# Mutating a nanobody against a Clostridiaceae transcriptional repressor

The starting design was a 113-residue nanobody (VHH), modelled against a helix and nearby strand and loop residues of a transcriptional repressor from a Clostridiaceae bacterium.

Target sequence, possibly one domain of the protein: MNIRRQASFAKLLQRHGLKVTGIRLAILDYLSETEDHPSSETIYRTLMEQGIHCVPASIYNNVNVLKEKGVLKDLHLGDTEIRYDAMLEPHSHFYCKKCRRVWNTSIQPPVLEEKILPGFQVDDSELIYHGICSDCLFIEGN

Starting nanobody: DVQLQASGGGSVQAGGSLRLSCVASQNISSFSSLGWYRQVPGSQRERVALILGDRTKEAGSVEGRFTISRDNAKNSIYLQMNNLKPEDSAVYYCRADGYNEYWGQGTQVTVSS

A model of the two together, with the target as the first chain:
């Protein structure tokens, strides 16, 4: 874990009113270096492989706390598995319904003009493309 | 950061065989998509072969002549190329795609008639 990045994540946690712990820093470090949109189980397995020993419940609880405080977003793709994303800057996703992989895209969700929902408070927006990725199209031969 | 090192290219006469290798700096079992592409000057890269999970497929233009495989213990991806034709001459690139997309540096294959 890079010392500059660790200090940056510590400040991020403090700004959101969160205690700085080794496991929270490790979760953020992993999510900051991956474009994979991992589940809690994937986060757990990856951290264990890196020598960060924990029980699965600890990962689940910490990910939920990070999400509740707005440090992460959960991503609901219509399957049974919740994925997590640490990129809070506006962007969009592509979801492949065949292999269940998720990609970031550079397309930003459109800004909602006031005139469309006057007097509403918009807290978040999300753009997800659903389809079949090029790998799955190729492997199917169609 | 993952690095892929491609090798095994060279010159061969038509009808010959070559085996390309691609060694990854990290465990390749973590990638859901592994493949080989090729490119001739002035053209776009084209997919030649793919491993997606437990499934494999080769492009129709090389079907029956090329076979993709992997060896997780050696962190390696292979392309066995048999019955080579002059039109198979290209720079061959390996690709790994999981949470990020990574490419090898390429290896030249030249098939003479």
């Amino acid at each position: 874990m890079n010392i500059r990045r660790q200090a940056s994540f510590a400040k991020l946690l403090q700004r959101h009113g969160l205690k700085v712990t080794g496991i929270r820093l490790a979760i953020l470090d992993y999510l900051s270096e991956t474009e994979d949109h991992p589940s809690s189980e994937t986060i757990y397995r990856t951290l264990m492989e890196q020598g960060i020993h924990c029980v699965p419940a600890s990962i689940y609880n910490n990910v939920n706390v990070l999400k509740e405080k707005g440090v992460l977003k959960d991503l609901h793709l219509g399957d049974t598995e919740i994925r997590y994303d640490a990129m809070l800057e506006p962007h969009s996703h592509f979801y492949c319904k065949k292999c269940r992989r998720v990609w970031n895209t550079s397309i930003q969700p459109p800004v909602l003009e006031e005139k469309i929902l006057p007097g509403f408070q918009v807290d978040d927006s999300e753009l997800i493309y659903h389809g079949i990725c090029s790998d799955c199209l190729f492997i199917e031969g169609n | 950061d993952v690095q892929l090192q491609a090798s095994g290219g060279g010159s061969v006469q038509a009808g010959g065989s070559l085996r390309l290798s691609c060694v990854a700096s990290q465990n390749i079992s973590s990638f859901s998509s592994l493949g080989w592409y090729r490119q001739v000057p002035g053209s776009q890269r084209e997919r030649v072969a793919l491993i997606l999970g437990d499934r494999t497929k080769e492009a129709g233009s090389v079907e029956g002549r090329f076979t993709i495989s992997r060896d997780n213990a050696k962190n390696s991806i292979y392309l066995q190329m048999n019955n080579l034709k002059p039109e198979d001459s290209a720079v061959y690139y390996c690709r790994a795609d999981g949470y990020n997309e990574y490419w090898g540096q390429g290896t030249q294959v030249t098939v003479s008639s």

Residues are numbered sequentially along each chain, not by an antibody scheme. All structures and binding outcomes here were computed, and none was measured.

On the target helix, Asp135 formed salt bridges with the binder's Arg47 (framework) and Arg95 (CDR3), and a hydrogen bond with its Ser33 (CDR1). The binder's CDR2 residues Leu50, Leu52, Arg55, Lys57 and Ala59 together covered the target's Phe138 and Ile139. In CDR3, Asp97 paired with the target's Arg101, and Tyr99 rested on the target loop from Thr34 to Asp36. This design served as the first running best.

## Ala59→Ile + Tyr99→Leu

Under this variant, interaction with the target was predicted to be disfavored. The binder's Ala59 had sat against the target's Phe138, which the bulkier isoleucine only grazed. Leu99 kept contact with target Glu35 but lost Thr34 and Asp36, perhaps because leucine lacks a ring's broad face.

Elsewhere, the binder's Arg47 lost its hydrogen bond to the target's Ser134 backbone, and its Asp97 lost the salt bridge to Arg101. Neither mutation was kept.

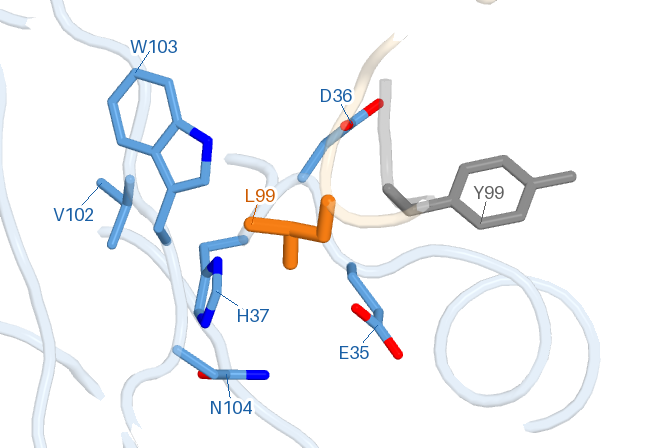
Tyr99→Leu near target Glu35, Asp36 and His37, with the old binder laid onto the new pose (old side chain gray, new one orange, target residues blue). Each close-up shows one of several predicted models, with close polar atoms joined by dashes; the description keeps to bonds found in a majority of the models.

## Thr56→Ser + Tyr99→Phe

Modeling suggested that, with these mutations, the binder retained about the same affinity for the target. Its CDR2 position 56 only brushed the target's Ile139, whether threonine or serine. Phe99 lay against target Asp36 but no longer Thr34 or Glu35. The tyrosine hydroxyl thus seemed dispensable in this pose, provided the ring remained. The running best stayed as it was.

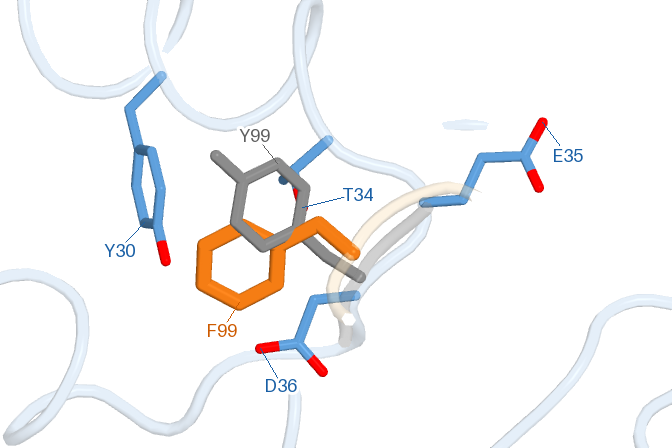
Tyr99→Phe beside the target's Tyr30, Thr34, Glu35 and Asp36.

## Arg55→Val + Glu58→Leu

Our calculations indicated that this CDR2 pair disfavored complex formation. The binder's Val55 still met the target's Ile139 but could not reproduce the arginine's salt bridge to Glu140. Binder position 58 stayed at the fringe of target Phe138, so the added leucine buried little. The hydrogen bond from binder Arg47 to the Ser134 backbone also disappeared. The cost could not be assigned to any one change, and the pair was dropped.

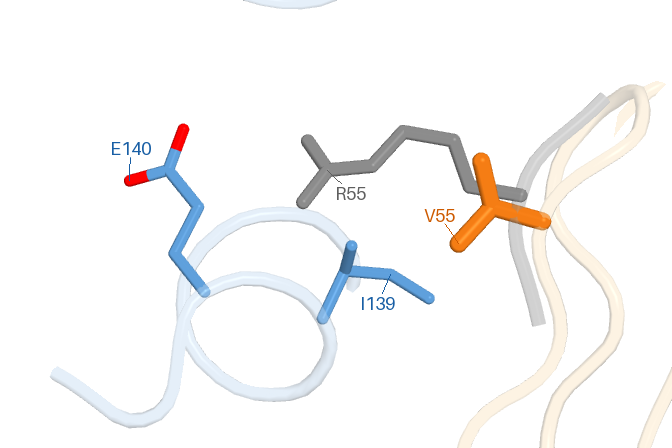
Arg55→Val beside the target's Ile139 and Glu140.

## Ser32→Tyr + Ser33→Glu

In simulations of the complex, this CDR1 variant was predicted to bind far less favorably than the running best. The binder's Ser32 had lightly touched the target's Arg101, and its Ser33 had hydrogen-bonded to Asp135. The variant had no reliable pose from which to read new contacts. A glutamate beside the target's Asp135 would plausibly be repelled, though the tyrosine may also have contributed. Both serines stayed.

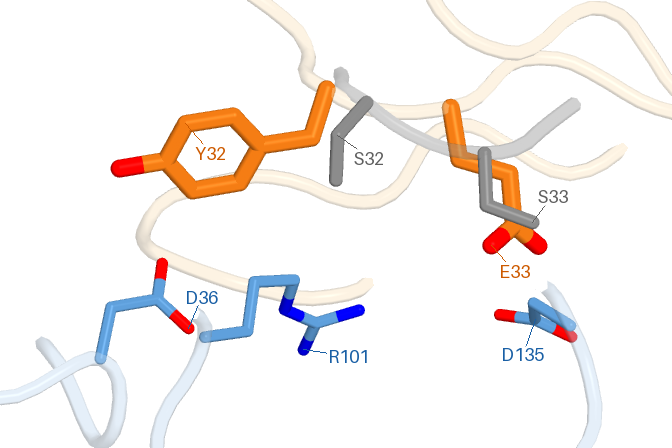
Ser32→Tyr and Ser33→Glu with the target's Asp36, Arg101 and Asp135.

## Leu50→Tyr + Tyr99→Ser

These mutations appeared to leave predicted affinity much lower. The binder's Leu50 had nestled among the target's Asp135, Phe138 and Ile139, where a tyrosine may have been too large. Serine at binder position 99 removed the ring that had covered the target loop. The model could not place the variant with confidence, so both explanations remained inferences, and it was discarded.

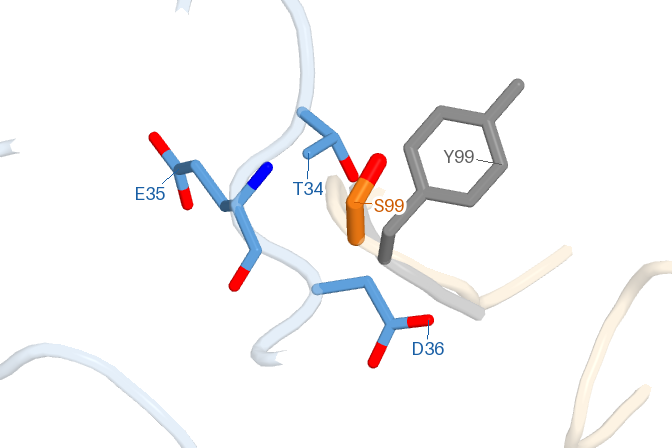
Tyr99→Ser near target Thr34, Glu35 and Asp36, with the variant laid onto the earlier design's pose.

## Ser33→Tyr + Lys57→Arg

With this pair, interaction with the target was predicted to be disfavored, and the binding geometry became uncertain. The binder's Lys57 had lain along the target's Phe138 and Ile139 and hydrogen-bonded to the Phe138 backbone. Arginine preserves the charge but has a broader tip, while tyrosine is far larger than the Ser33 that had bonded to target Asp135. Either could have spoiled the fit, and neither was adopted.

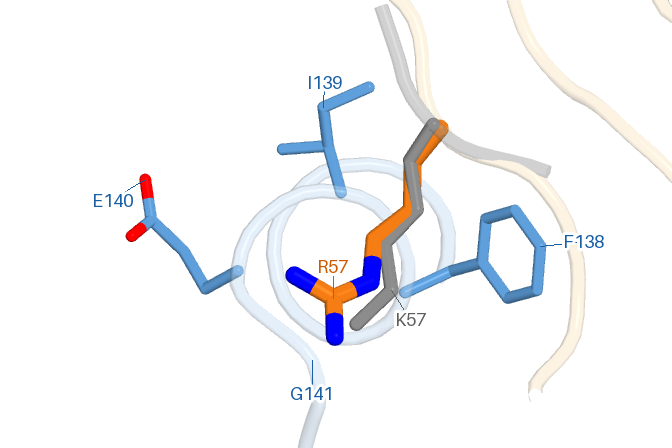
Lys57→Arg beside the target's Phe138, Ile139, Glu140 and Gly141.

## Arg55→Trp + Tyr99→Gly

Modeling suggested that the binder lost affinity upon these mutations. Despite its size, its Trp55 only skimmed the target's Ile139, and the salt bridge to Glu140 was gone. Gly99, with no side chain, made little contact with target Thr34, Glu35 or Asp36. Binder Asp97 no longer sat close to the like-charged target Asp135, but any relief was apparently outweighed by the thinner packing. The starting design remained the running best.

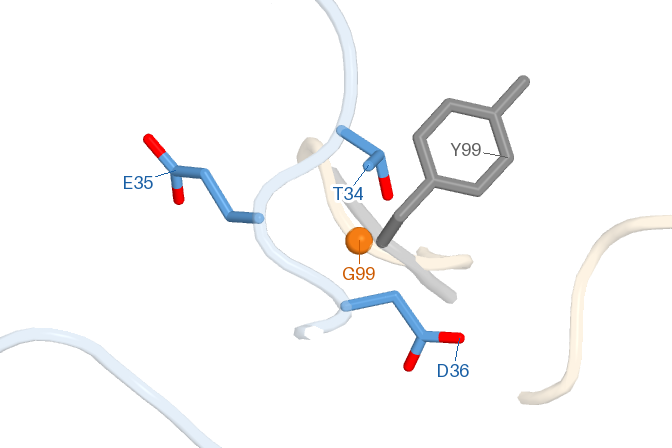
Tyr99→Gly beside the target's Thr34, Glu35 and Asp36.

## Ser32→Glu + Leu52→Trp

Our calculations indicated that this combination strongly disfavored complex formation, and they gave no dependable pose. The binder's Leu52 had fitted against the target's Asp135, Cys136 and Ile139, a space that tryptophan may have overfilled. Glu32 might in principle have paired with the target's Arg101, but it also added negative charge facing a site rich in acids. The pair was set aside.

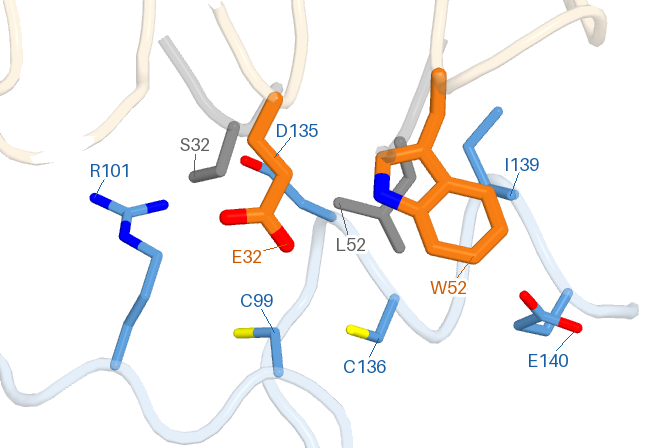
Ser32→Glu and Leu52→Trp with target residues including Arg101, Asp135, Cys136 and Ile139.

## Leu50→Pro + Tyr99→Phe

In simulations, this variant was predicted to bind less favorably than the running best, and it settled into no clear pose. Phenylalanine at binder position 99 had been tolerated alongside Thr56→Ser, which made the proline the likelier cause. Proline would shorten the side chain that had reached the target's Asp135, Phe138 and Ile139, and could distort the binder's backbone. The running best was unchanged.

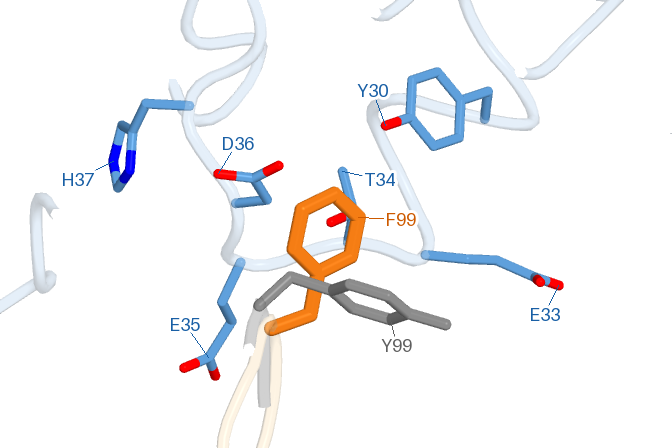
Tyr99→Phe near target Tyr30 and Glu33 through His37, with the variant laid onto the earlier design's pose.

## Arg55→Ala + Thr56→Asp

Predicted affinity came out much lower with these neighboring CDR2 mutations. Alanine removed most of the binder side chain that had reached the target's Ile139 and Glu140. Asp56 added a negative charge near that same stretch of helix, at a position that had only brushed Ile139. Lost packing and repulsion were both plausible, but no trustworthy pose was available to check them. Neither mutation went forward.

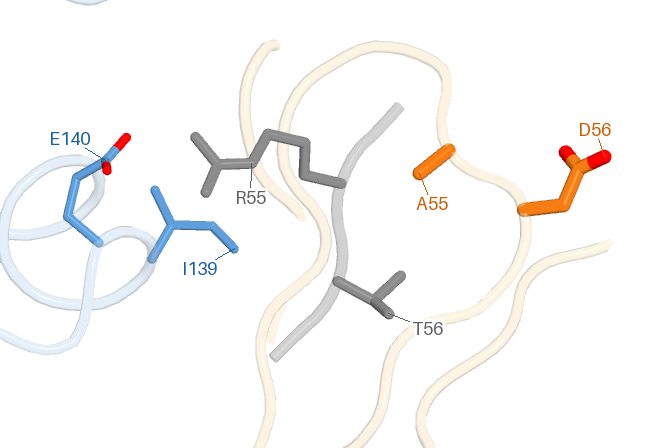
Arg55→Ala and Thr56→Asp near target Ile139 and Glu140, with the variant laid onto the earlier design's pose.

## Ala59→Phe + Asp97→Trp

Under this variant, interaction with the target was predicted to be strongly disfavored. Large rings replaced the binder's Ala59, which had touched the target's Phe138, and its Asp97, which had paired with Arg101 while lying near Asp135. The pose was unresolved, though crowding at either position seemed possible. The variant was not kept.

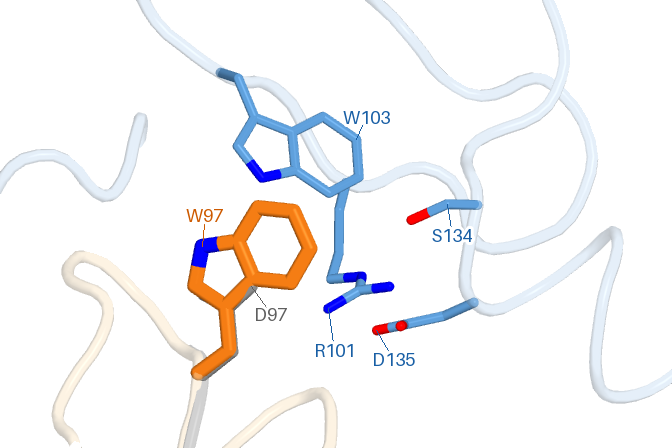
Asp97→Trp near target Arg101, Trp103, Ser134 and Asp135, with the variant laid onto the earlier design's pose.

## Leu52→Ile + Arg55→Tyr

Modeling suggested that, upon these mutations, the binder gained affinity for the target. The mutated residues' own contacts did not explain the gain. The binder's Ile52 kept the target's Asp135 but lost Cys136 and Ile139, while Tyr55 leaned on Ile139 without the salt bridge to Glu140.

The benefit may have come from adjustments elsewhere. The binder's Gln26 now hydrogen-bonded to target Glu35, its Ser32 pressed against Arg101, and its Lys57 gained a hydrogen bond to the Ile139 backbone. Binder Arg47 lost its bond to the Ser134 backbone. Binder Tyr99 left Thr34 and sat among the target's Arg4, Glu35, His37, Met87 and Asn104, with a hydrogen bond to Asp85. Both mutations were carried forward as the new running best.

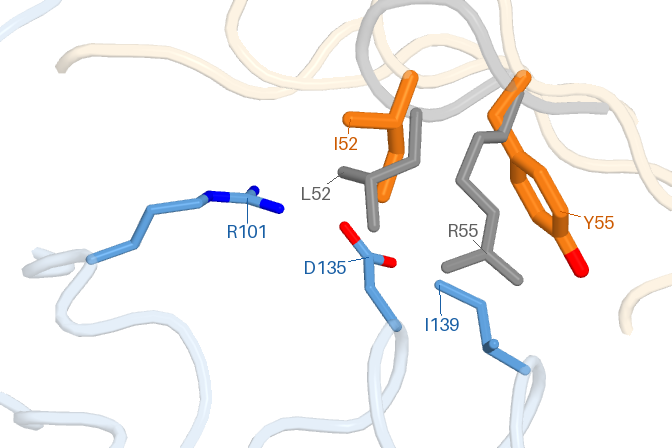
Leu52→Ile and Arg55→Tyr with target Arg101, Asp135 and Ile139, the old binder laid onto the new pose.

## Tyr55→Lys + Tyr99→Thr

Our calculations indicated that this pair strongly disfavored complex formation relative to the new running best. The binder's Lys55 kept contact with target Ile139 and restored a salt bridge to Glu140. Thr99, however, touched only target Thr34 and Asp36, giving up the tyrosine's packing and its hydrogen bonds to Glu35, Asp85, Met87 and Asn104.

The pose shifted, so that the binder's Gln26 and Phe31 left target Glu35 and its Lys57 lost the bond to the Phe138 backbone. New contacts from binder Ile52 to Ile139 and from Gly98 to Arg101 did not compensate. Losing the Tyr99 network seemed the likelier cause, and both tyrosines were retained.

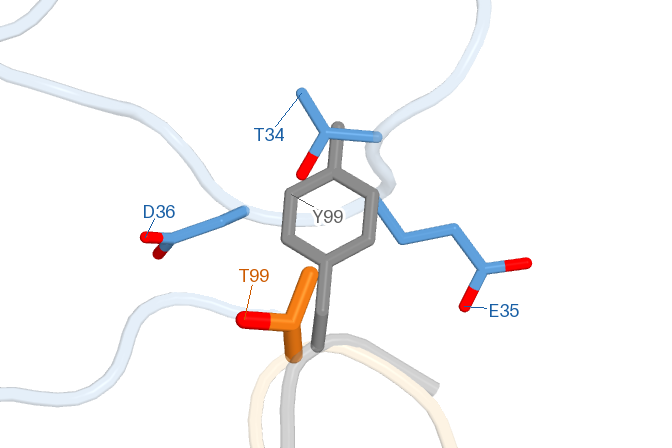
Tyr99→Thr near target Thr34, Glu35 and Asp36, with the old binder laid onto the new pose.

## Ser32→Lys + Asp97→Ser

In simulations of the complex, this variant was predicted to bind more favorably than the running best. Where the binder's Ser32 had simply rested on target Arg101, Lys32 stretched along Arg101 and Trp103. It hydrogen-bonded to the target's Val102 backbone and, through its own backbone, to Arg101.

The binder's Ser97 kept the aspartate's hydrogen bond to target Trp103. It gave up packing there and the salt bridge to Arg101, but removed a negative charge close to Asp135. The binder's Glu101 also gained a hydrogen bond to Trp103. A better grip on the strand and less repulsion may both have helped, and the pair joined the running best.

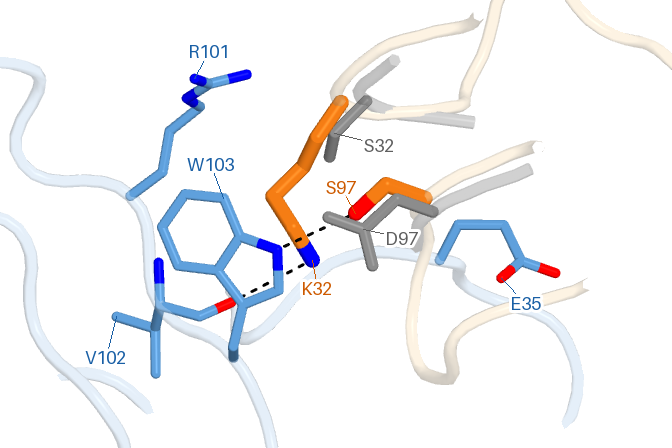
Ser32→Lys and Asp97→Ser with the target's Glu35, Arg101, Val102 and Trp103.

## Ser33→Ala + Lys57→Arg

These conservative mutations appeared to leave predicted affinity much lower, with no convincing pose. Alanine lacked the hydroxyl with which the binder's Ser33 had bonded to target Asp135. The binder's Lys57 had by now been hydrogen-bonding to the backbone of target Phe138, Ile139 and Gly141, a cluster that may suit a compact amine better than arginine's flat tip. Binder positions 33 and 57 had again changed together, so their effects could not be separated. The running best stood.

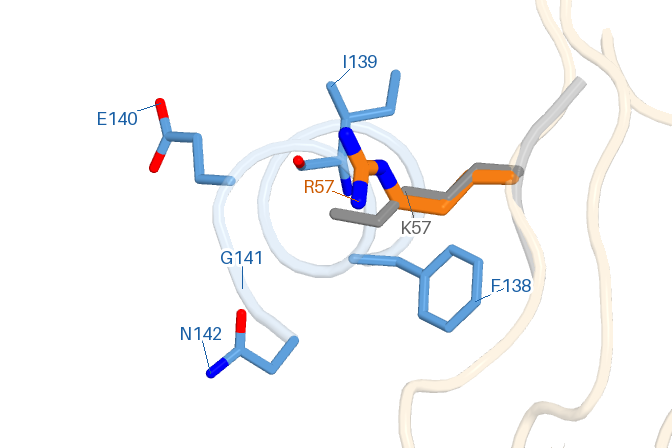
Lys57→Arg near target Phe138 through Asn142, with the variant laid onto the earlier design's pose.

## The final design and what the target wants

The best design overall carried Ser32→Lys + Leu52→Ile + Arg55→Tyr + Asp97→Ser. It was predicted to bind far more favorably than the starting design, with moderate confidence in the modelled interface.

Final nanobody: DVQLQASGGGSVQAGGSLRLSCVASQNISSFKSLGWYRQVPGSQRERVALIIGDYTKEAGSVEGRFTISRDNAKNSIYLQMNNLKPEDSAVYYCRASGYNEYWGQGTQVTVSS

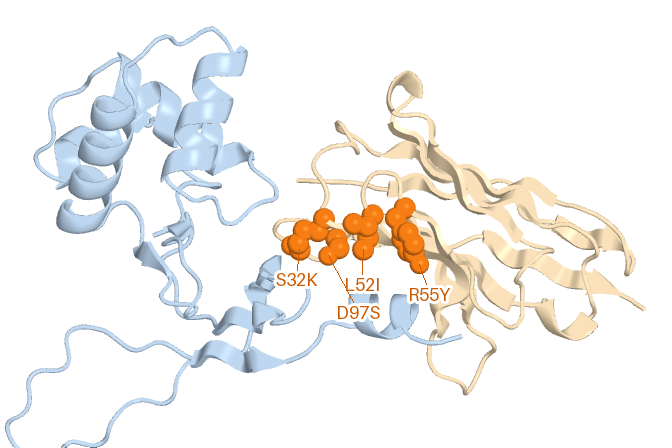
The final complex, with the target pale blue, the binder pale orange and the side chains that differ from the start as orange spheres.

On the target helix, the predictions favored surrounding Asp135 with positive charges and hydrogen-bond donors, here the binder's Arg47, Arg95 and Ser33. The first two were never mutated, so their role rested on contacts alone. The nonpolar patch around Phe138 and Ile139 suited Leu50 and a small Ala59, with Ile52 alongside, Tyr55 on Ile139 and Lys57 bonding to the target backbone. A salt bridge to Glu140 appeared optional.

On the target strand from Arg101 to Trp103, the predictions favored a long, positive Lys32 together with a small, neutral Ser97. Near target Glu35, they favored an aromatic residue at binder position 99, with tyrosine also reaching Asp85 in the later poses and Gln26, Phe31 and Tyr102 adding contacts to Glu35.

Since mutations always came in pairs, these preferences remained inferences. The predictions argued against new acidic residues at binder positions 32, 33 and 56, large rings at 50, 52, 59 and 97, proline at 50, replacing Ser33 and Lys57, and removing the ring at 99.